# Nanobody substitutions against a Modestobacter STAS domain protein

The target is a STAS domain-containing protein from Modestobacter.

Target sequence: MSSGPDPVAGEVVRAEDGAGPLLRFSGRIDREAVRRFRVLVTPADWPDRADLSAVTAIDAAGLQLLVHLSRKPLRRGQRLRLLAVPAALQPALVRAGLSRLLTGDAVAPAGAPADPDRPAPG

Starting nanobody, numbered sequentially along the chain: EVQLVESGGRLVRTGGSLRLSCAASGSTSSIYYMGWFRQAPGKEREVVALIIRSTGRTWHADFVKGRFTISRDNAKNTVYLQMNSLKPEDTAVYYCAAYLRDSGYQYWGQGTQVTVSS

Here is the predicted structure of the unmutated complex.
């Protein structure tokens, strides 16, 4: 009998933390997780912060969503901010052209502002 | 803090219909979505349908589209899964789930067995 905070199917959801709205990615981020997200959350509501700490795998569809988010509500001078990217996923983000998003907050646990040198374990 | 109680699973014949219910209680104001997942023996748990609490928007998996429909009670604490045109491959334990906006955690019910016979 399992209850409480077990691993979940891959999801991208709109959530909030102390700094405001963000997207929380969890589990295996594949085409189906991305499709559910696009149906369930309209583009006008997409925040510019994303927490990846609970991601276990990400495929090409998940990476393409991150690229899309990095441009919205972009045009000039605005960027997606990544939080807590697992070390195991960072090479895939680099290969997808997202290396500029792998900065201090991306390598620290969510809500841990005091240690930017400590990467999240993958 | 959130308790989920499913009901309605039973043995039905191929082509039959069934309605599952899930009542949520406890600290339900933080629920972002509720929905249904299923797990057949030896298979990974898979999402069947979801409904967003605040907007009422729904999503259904391709393998049940046109056959299953998620809905909710006006009181917003109960969700339903209407299952039509049931097939033997729909045989599984069906779990109600609630995803909490603030924590990112998902709570699960105990599951209800649906068995579809040939």
């Amino acid at each position: 009998m399992s209850s409480g905070p077990d691993p979940v199917a891959g999801e991208v959801v709109r959530a909030e933390d102390g700094a405001g709205p963000l997207l929380r990615f969890s589990g295996r981020i594949d085409r189906e997780a991305v499709r559910r997200f696009r149906v369930l959350v309209t583009p006008a509501d997409w925040p510019d912060r994303a927490d990846l700490s609970a991601v276990t795998a990400i495929d090409a569809a998940g990476l393409q969503l991150l690229v899309h988010l990095s441009r919205k509500p972009l045009r000039r001078g605005q960027r997606l901010r990544l939080l807590a990217v697992p070390a195991a996923l960072q090479p895939a983000l680099v290969r997808a052209g997202l290396s500029r998003l792998l900065t201090g907050d991306a390598v620290a646990p969510a809500g841990a502002p005091a240690d930017p040198d400590r990467p999240a374990p993958g | 803090e959130v308790q989920l109680v499913e009901s309605g699973g039973r043995l039905v014949r191929t082509g039959g219909s069934l309605r599952l219910s899930c009542a949520a209680s406890g600290s339900t104001s933080s629920i972002y979505y509720m929905g249904w997942f299923r797990q057949a023996p030896g298979k990974e748990r898979e999402v069947v349908a979801l409904i967003i609490r605040s907007t009422g928007r729904t999503w259904h998996a391709d393998f049940v589209k046109g056959r299953f429909t998620i809905s909710r009670d006006n009181a917003k604490n109960t969700v339903y899964l209407q299952m039509n045109s049931l097939k033997p491959e729909d045989t599984a334990v069906y779990y109600c789930a609630a995803y909490l906006r603030d924590s990112g955690y998902q709570y699960w019910g105990q599951g209800t067995q649906v068995t579809v016979s040939s």

All structures and binding outcomes here are computed, and none has been measured.

## Tyr105 to Arg

The starting nanobody is the first reference. Its CDR3 residue Tyr105, resting against target Pro5, becomes Arg. The substitution is predicted to leave a much poorer binder. No reliable pose emerges; losing the ring against proline may matter in this setting.

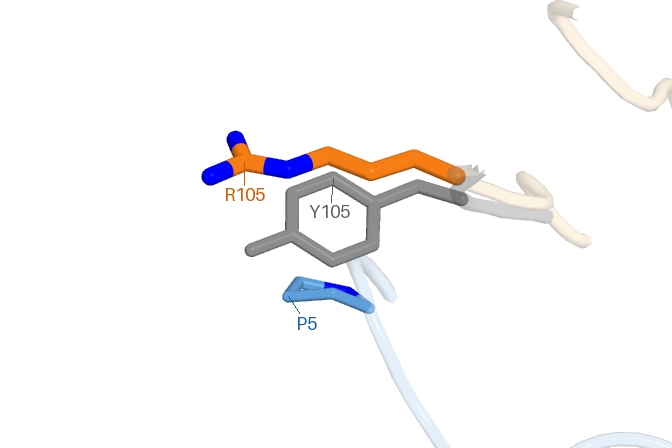
Tyr105 to Arg on the reference pose near target Pro5, with the old side chain gray, the new orange and target residues blue. Dashes in these pictures mark polar contacts in a single prediction; the text follows the consensus of the predictions, so the two can differ.

## Asp102 to Arg

Asp102 in CDR3, which only grazes target Glu16 and Arg24, becomes Arg. Predicted binding suffers badly. The candidate cannot be placed confidently, though repulsion from target Arg24 is a plausible cause.

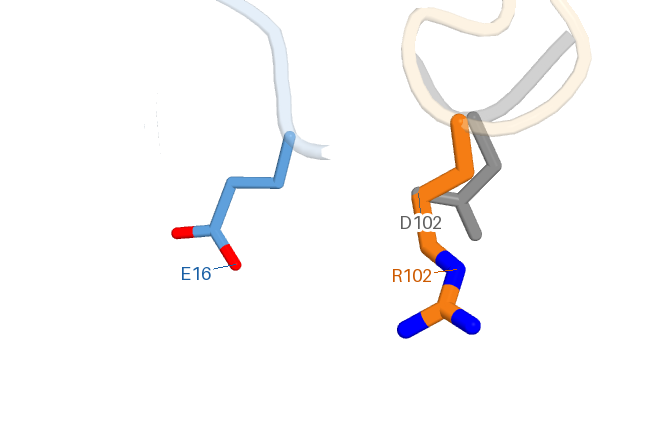
Asp102 to Arg on the reference pose, near target Glu16.

## Arg57 to Ala, Trp59 to Gln, Asp102 to Gln

In CDR2, Arg57 hydrogen-bonds to the target's Val39 backbone and touches its Leu40, while Trp59 covers target Arg36, Val39 and Leu40. Swap in Ala and Gln respectively, plus Gln for the peripheral Asp102, and modelled binding ends up weaker. The pose is uncertain. Reduced coverage of the target helix could be responsible, but no substitution is isolated.

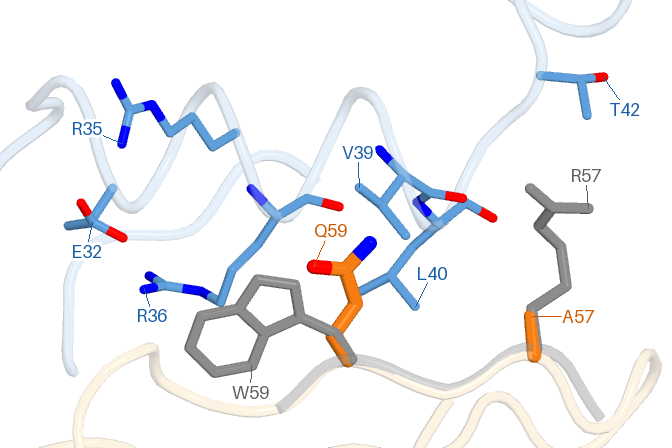
Trp59 to Gln and Arg57 to Ala on the reference pose, beside target Arg36, Val39 and Leu40.

## Gln106 to Arg

Gln106 in CDR3 lies against target Val8. With Arg there, the computed interaction is strongly favoured, and this candidate becomes the reference.

Arg106 forms salt bridges with target Glu11 and Asp117, and meets target Pro116 through packing and a backbone hydrogen bond. Its broad, positive guanidinium group probably helps by joining two acids far apart in sequence. The pose shifts: binder Gln39 bonds to target Asp6 and binder Trp108 reaches target Val8, while Arg101 loses its bond to target Arg24 and Tyr105 leaves target Pro5.

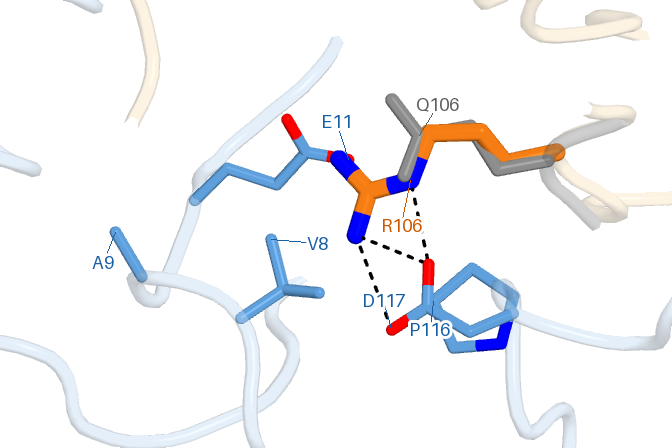
Gln106 to Arg in the new pose, with target Val8, Glu11, Pro116 and Asp117.

## Arg57 to Trp

Binder Arg57 donates a hydrogen bond to the target's Val39 backbone. Against the reference, Trp here is predicted to give a far poorer binder. No dependable pose results. A rigid indole may be unable to reach the carbonyl as flexible Arg does.

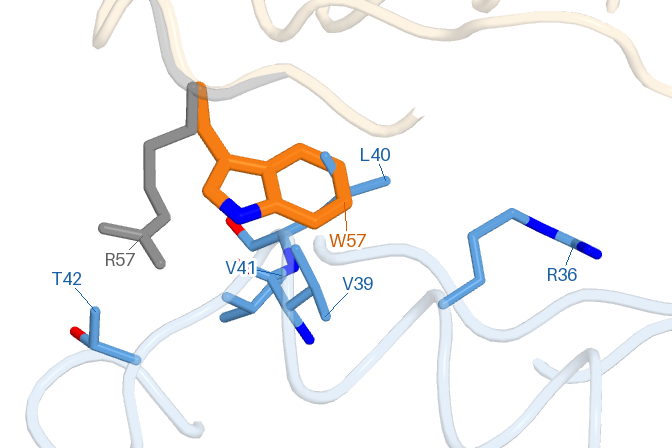
Arg57 to Trp on the reference pose, near target Val39, Leu40 and Thr42.

## Tyr32 to Trp

Tyr32 in CDR1, which sits against target Val13 and Arg14, becomes Trp. Modelled binding suffers heavily. The new contacts are uncertain, but the larger ring may not fit beside this strand.

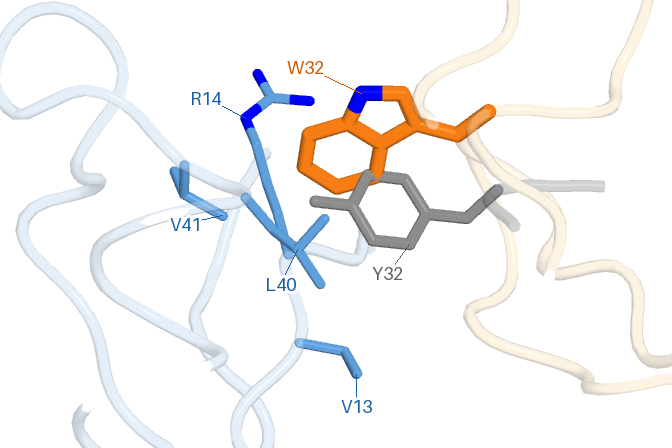
Tyr32 to Trp beside target Val13 and Arg14.

## Tyr32 to Glu, Arg57 to Gln, Gly104 to Glu

Binder Tyr32 touches target Val13 and Arg14, Arg57 bonds to target Val39, and Gly104 skims target Arg24 and Pro116. With Glu, Gln and Glu swapped in, the binder is predicted to end up much weaker. It finds no convincing placement. Lost aromatic packing and extra negative charge near an acidic surface could both contribute.

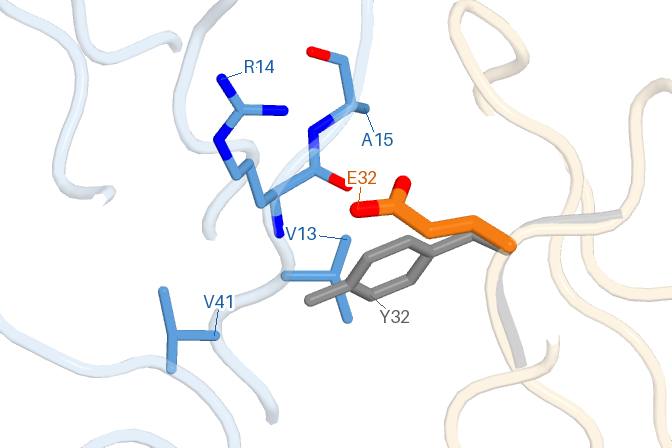
Tyr32 to Glu on the reference pose, near target Val13 and Arg14.

## Gly104 to Ile

Gly104 in CDR3 makes only glancing contact with target Arg24 and Pro116. With Ile, the predicted interaction is essentially unaffected, and the reference keeps Gly. Ile104 packs against target Arg24 and Ala114, so there seems to be room here but little reward for filling it.

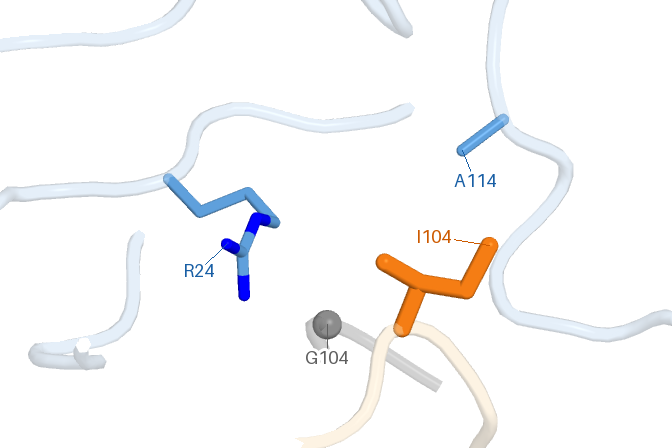
Gly104 to Ile with target Arg24 and Ala114.

## Arg101 to Ser

Arg101 in CDR3 pairs backbone to backbone with target Glu16. Ser here is predicted to make a better binder, and it enters the reference. The backbone bond persists, and binder Arg57 gains contact with target Thr42. A small side chain may hold the same bond with less crowding, though the contacts do not settle the cause.

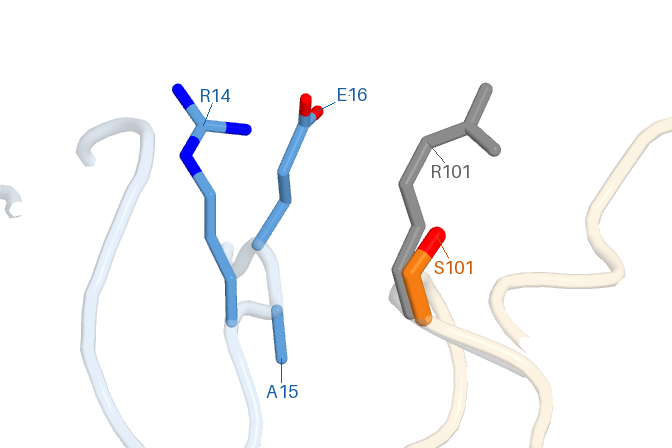
Arg101 to Ser alongside target Arg14, Ala15 and Glu16.

## Arg106 to Tyr

Binder Arg106, which bridges target Glu11 and Asp117 and bonds to the target's Pro116 backbone, becomes Tyr. Computed binding suffers sharply. No trustworthy pose remains, probably because a neutral ring cannot replace the salt bridges.

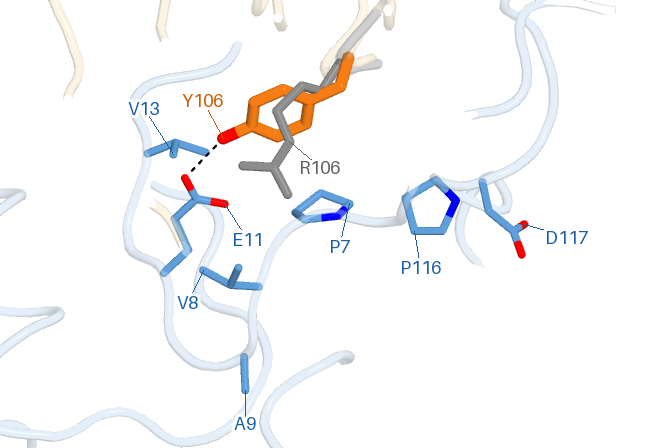
Arg106 to Tyr near target Glu11, Pro116 and Asp117.

## Tyr33 to Trp, Ser101 to Leu, Arg106 to Lys

Tyr33 in CDR1 touches and hydrogen-bonds to target Glu11, Ser101 pairs with target Glu16, and Arg106 holds target Glu11 and Asp117. Swap in Trp, Leu and Lys, and predicted binding ends up far weaker. The pose is unresolved. Disturbing two partners of target Glu11 is a possible cause, although Leu101 may share the blame.

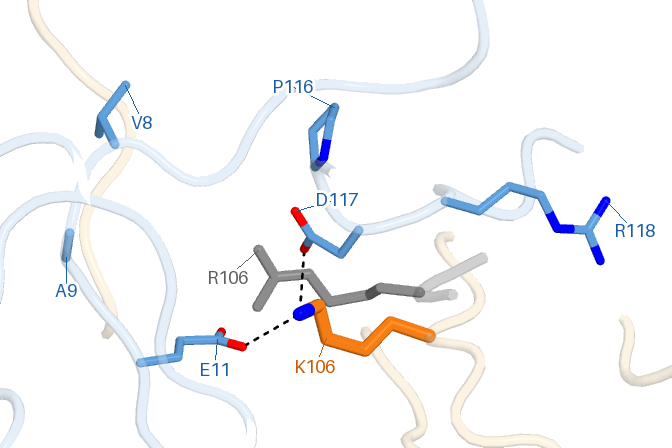
Arg106 to Lys near target Glu11 and Asp117.

## Thr58 to Ala, Ser103 to Trp, Tyr105 to Arg

Thr58 in CDR2 brushes target Val39 and Leu40. In CDR3, Ser103 has no lasting contact, and Tyr105 now lies on target Pro116 and Pro119. With Ala, Trp and Arg respectively, the modelled interaction is favoured, and all three carry forward.

Trp103 packs against target Asp17 and Ala112, and its backbone bonds to target Glu16 and Arg24. Ala58 stays marginal and Arg105 only grazes target Pro116, so Trp103 is the likeliest contributor, though it is not tested alone. The pose shifts, and binder Tyr99 takes over the hydrogen bond to target Glu11 from Tyr33. Tyr33 turns to the target's Arg14 backbone and Leu40, while Tyr32 leaves target Val13. Arg105, costly in the starting nanobody, is tolerated here, suggesting that its effect depends on its neighbours.

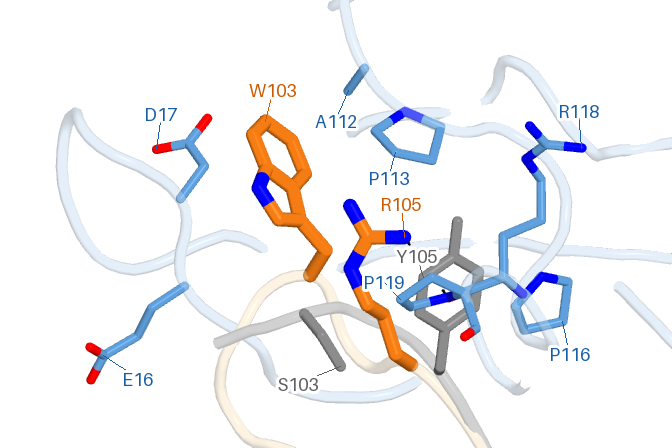
Ser103 to Trp and Tyr105 to Arg, with target Glu16, Asp17, Ala112, Pro116 and Pro119.

## Tyr33 to Leu

Binder Tyr33 contacts target Val13 and Leu40 and bonds to the target's Arg14 backbone. Against the reference, Leu is predicted to leave a poorer binder. Leu33 scarcely reaches target Leu40, presumably lacking the length to span strand and helix, and it has no hydroxyl for the bond.

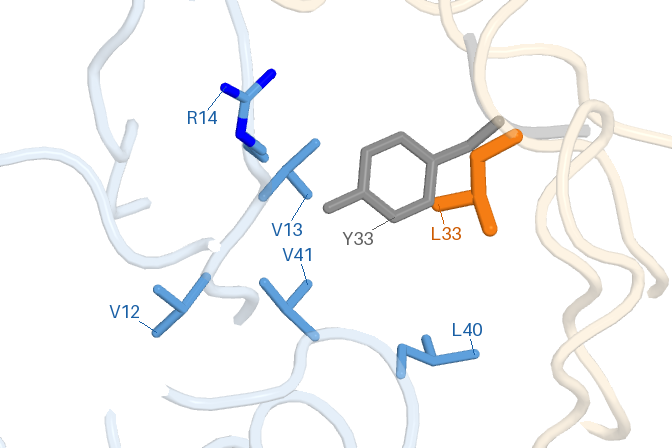
Tyr33 to Leu among target Val13, Arg14 and Leu40.

## Ile52 to Leu, Trp103 to Ser, Arg106 to Lys

Ile52 in CDR2 touches target Leu40, Trp103 engages target Glu16, Asp17, Arg24 and Ala112, and Arg106 bridges target Glu11 and Asp117. When they become Leu, Ser and Lys, predicted binding suffers greatly.

In a shifted pose, Leu52 keeps its contact, Ser103 holds nothing steadily, and Lys106 pairs only with target Glu11. Binder Tyr33 returns to that acid in place of Tyr99. The CDR3 losses seem the likeliest explanation.

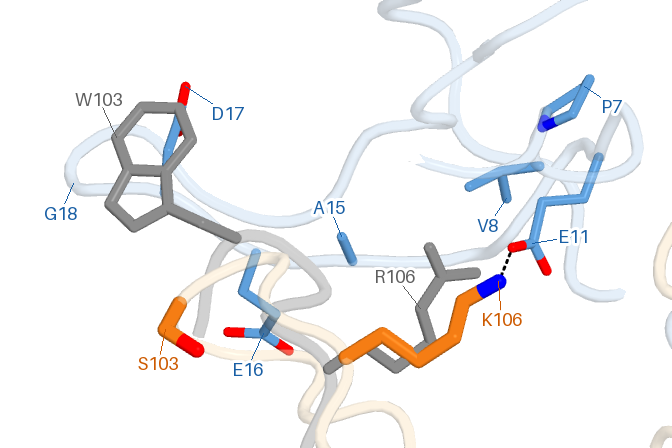
Trp103 to Ser and Arg106 to Lys, with target Glu11, Glu16 and Asp17.

## Ile52 to Asp, Trp103 to Pro, Arg105 to Phe

Binder Ile52 meets target Leu40, Trp103 bonds to target Glu16 and Arg24, and Arg105 skims target Pro116. Swap in Asp, Pro and Phe, and computed binding ends up much weaker.

The pose moves, breaking a bond from binder Trp108 to target Asp117. Asp52 hardly meets target Leu40, Pro103 touches only target Arg24, and Phe105 has no stable partner. Charge beside leucine and proline's missing backbone NH probably both hurt.

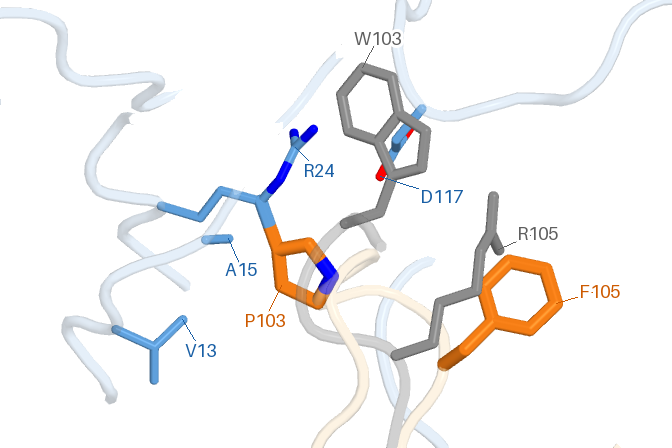
Trp103 to Pro and Arg105 to Phe in the new pose, with target Arg24 and Asp117.

## Leu50 to Arg, Ile52 to Leu, Ala58 to Gly

In CDR2, Leu50 rests on target Arg36 and Leu40, Ile52 shares that leucine, and Ala58 lies at the fringe. With Arg, Leu and Gly respectively, the predicted interaction is strongly disfavoured. No clear pose forms. Arg50 is the main suspect, bringing positive charge into a hydrophobic contact beside target Arg36.

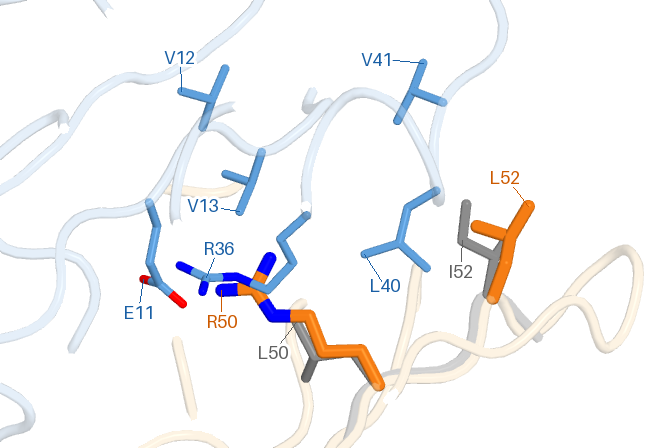
Leu50 to Arg and Ile52 to Leu on the reference pose, near target Arg36 and Leu40.

## Tyr99 to Ala, Ser101 to Asp, Gly104 to Arg

In CDR3, Tyr99 bonds to target Glu11 and covers target Val13, while the Ser101 and Gly104 backbones bond to target Glu16 and Arg24 respectively. Substituting Ala, Asp and Arg is predicted to leave a far poorer binder.

Ala99 and Arg104 make no persistent contact, although Asp101 retains its bond. As the pose shifts, binder Trp103 loses its bond to target Glu16, and Tyr33 trades target Arg14 and Leu40 for Glu11. Removing the Tyr99 ring and adding a positive charge near target Arg24 may together unseat the loop.

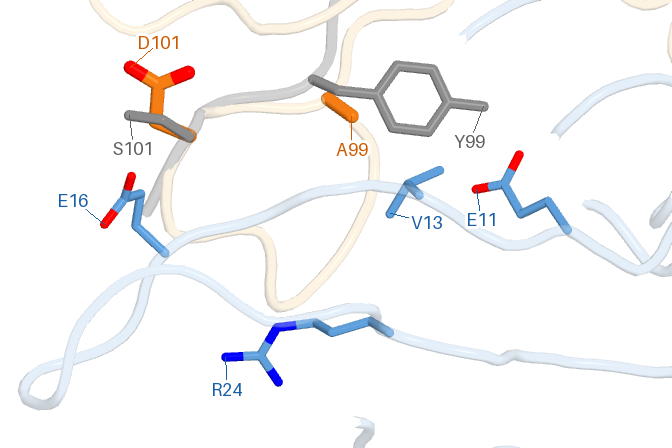
Ser101 to Asp and Tyr99 to Ala, with target Glu11, Val13, Glu16 and Arg24.

## What the predictions favour

The best candidate carries Thr58 to Ala, Arg101 to Ser, Ser103 to Trp, Tyr105 to Arg and Gln106 to Arg. Its interface is confidently modelled, and it is predicted to bind far better than the start.

Final sequence: EVQLVESGGRLVRTGGSLRLSCAASGSTSSIYYMGWFRQAPGKEREVVALIIRSTGRAWHADFVKGRFTISRDNAKNTVYLQMNSLKPEDTAVYYCAAYLSDWGRRYWGQGTQVTVSS

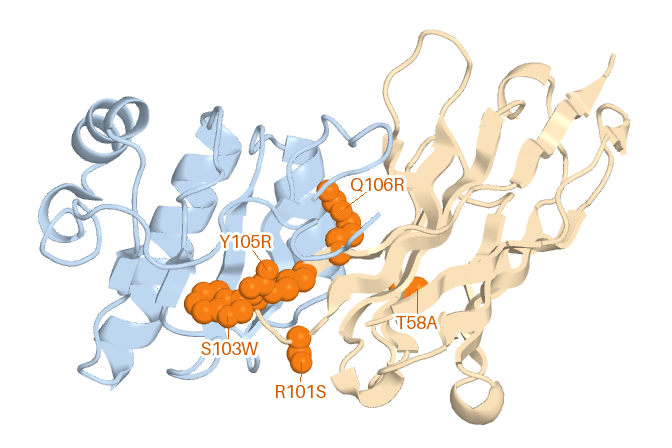
The final complex, with the target pale blue, the binder pale orange and substituted side chains as orange spheres.

In CDR3, the predictions most clearly favour Arg106 between target Glu11 and Asp117. They also prefer small Ser101 beside target Glu16 and, on evidence from combined substitutions, aromatic Tyr99 and Trp103. In CDR1, tyrosines at 32 and 33 suit the target strand around Val13 and Arg14. In CDR2, hydrophobic Leu50, Ile52 and Trp59 surround target Leu40, while Arg57 bonds to the helix backbone.

The predictions argue against Trp at binder positions 32 or 57, Leu at 33, Arg at 102 and replacing Arg106. Less directly, they discourage charge at 50 or 52 and Pro at 103.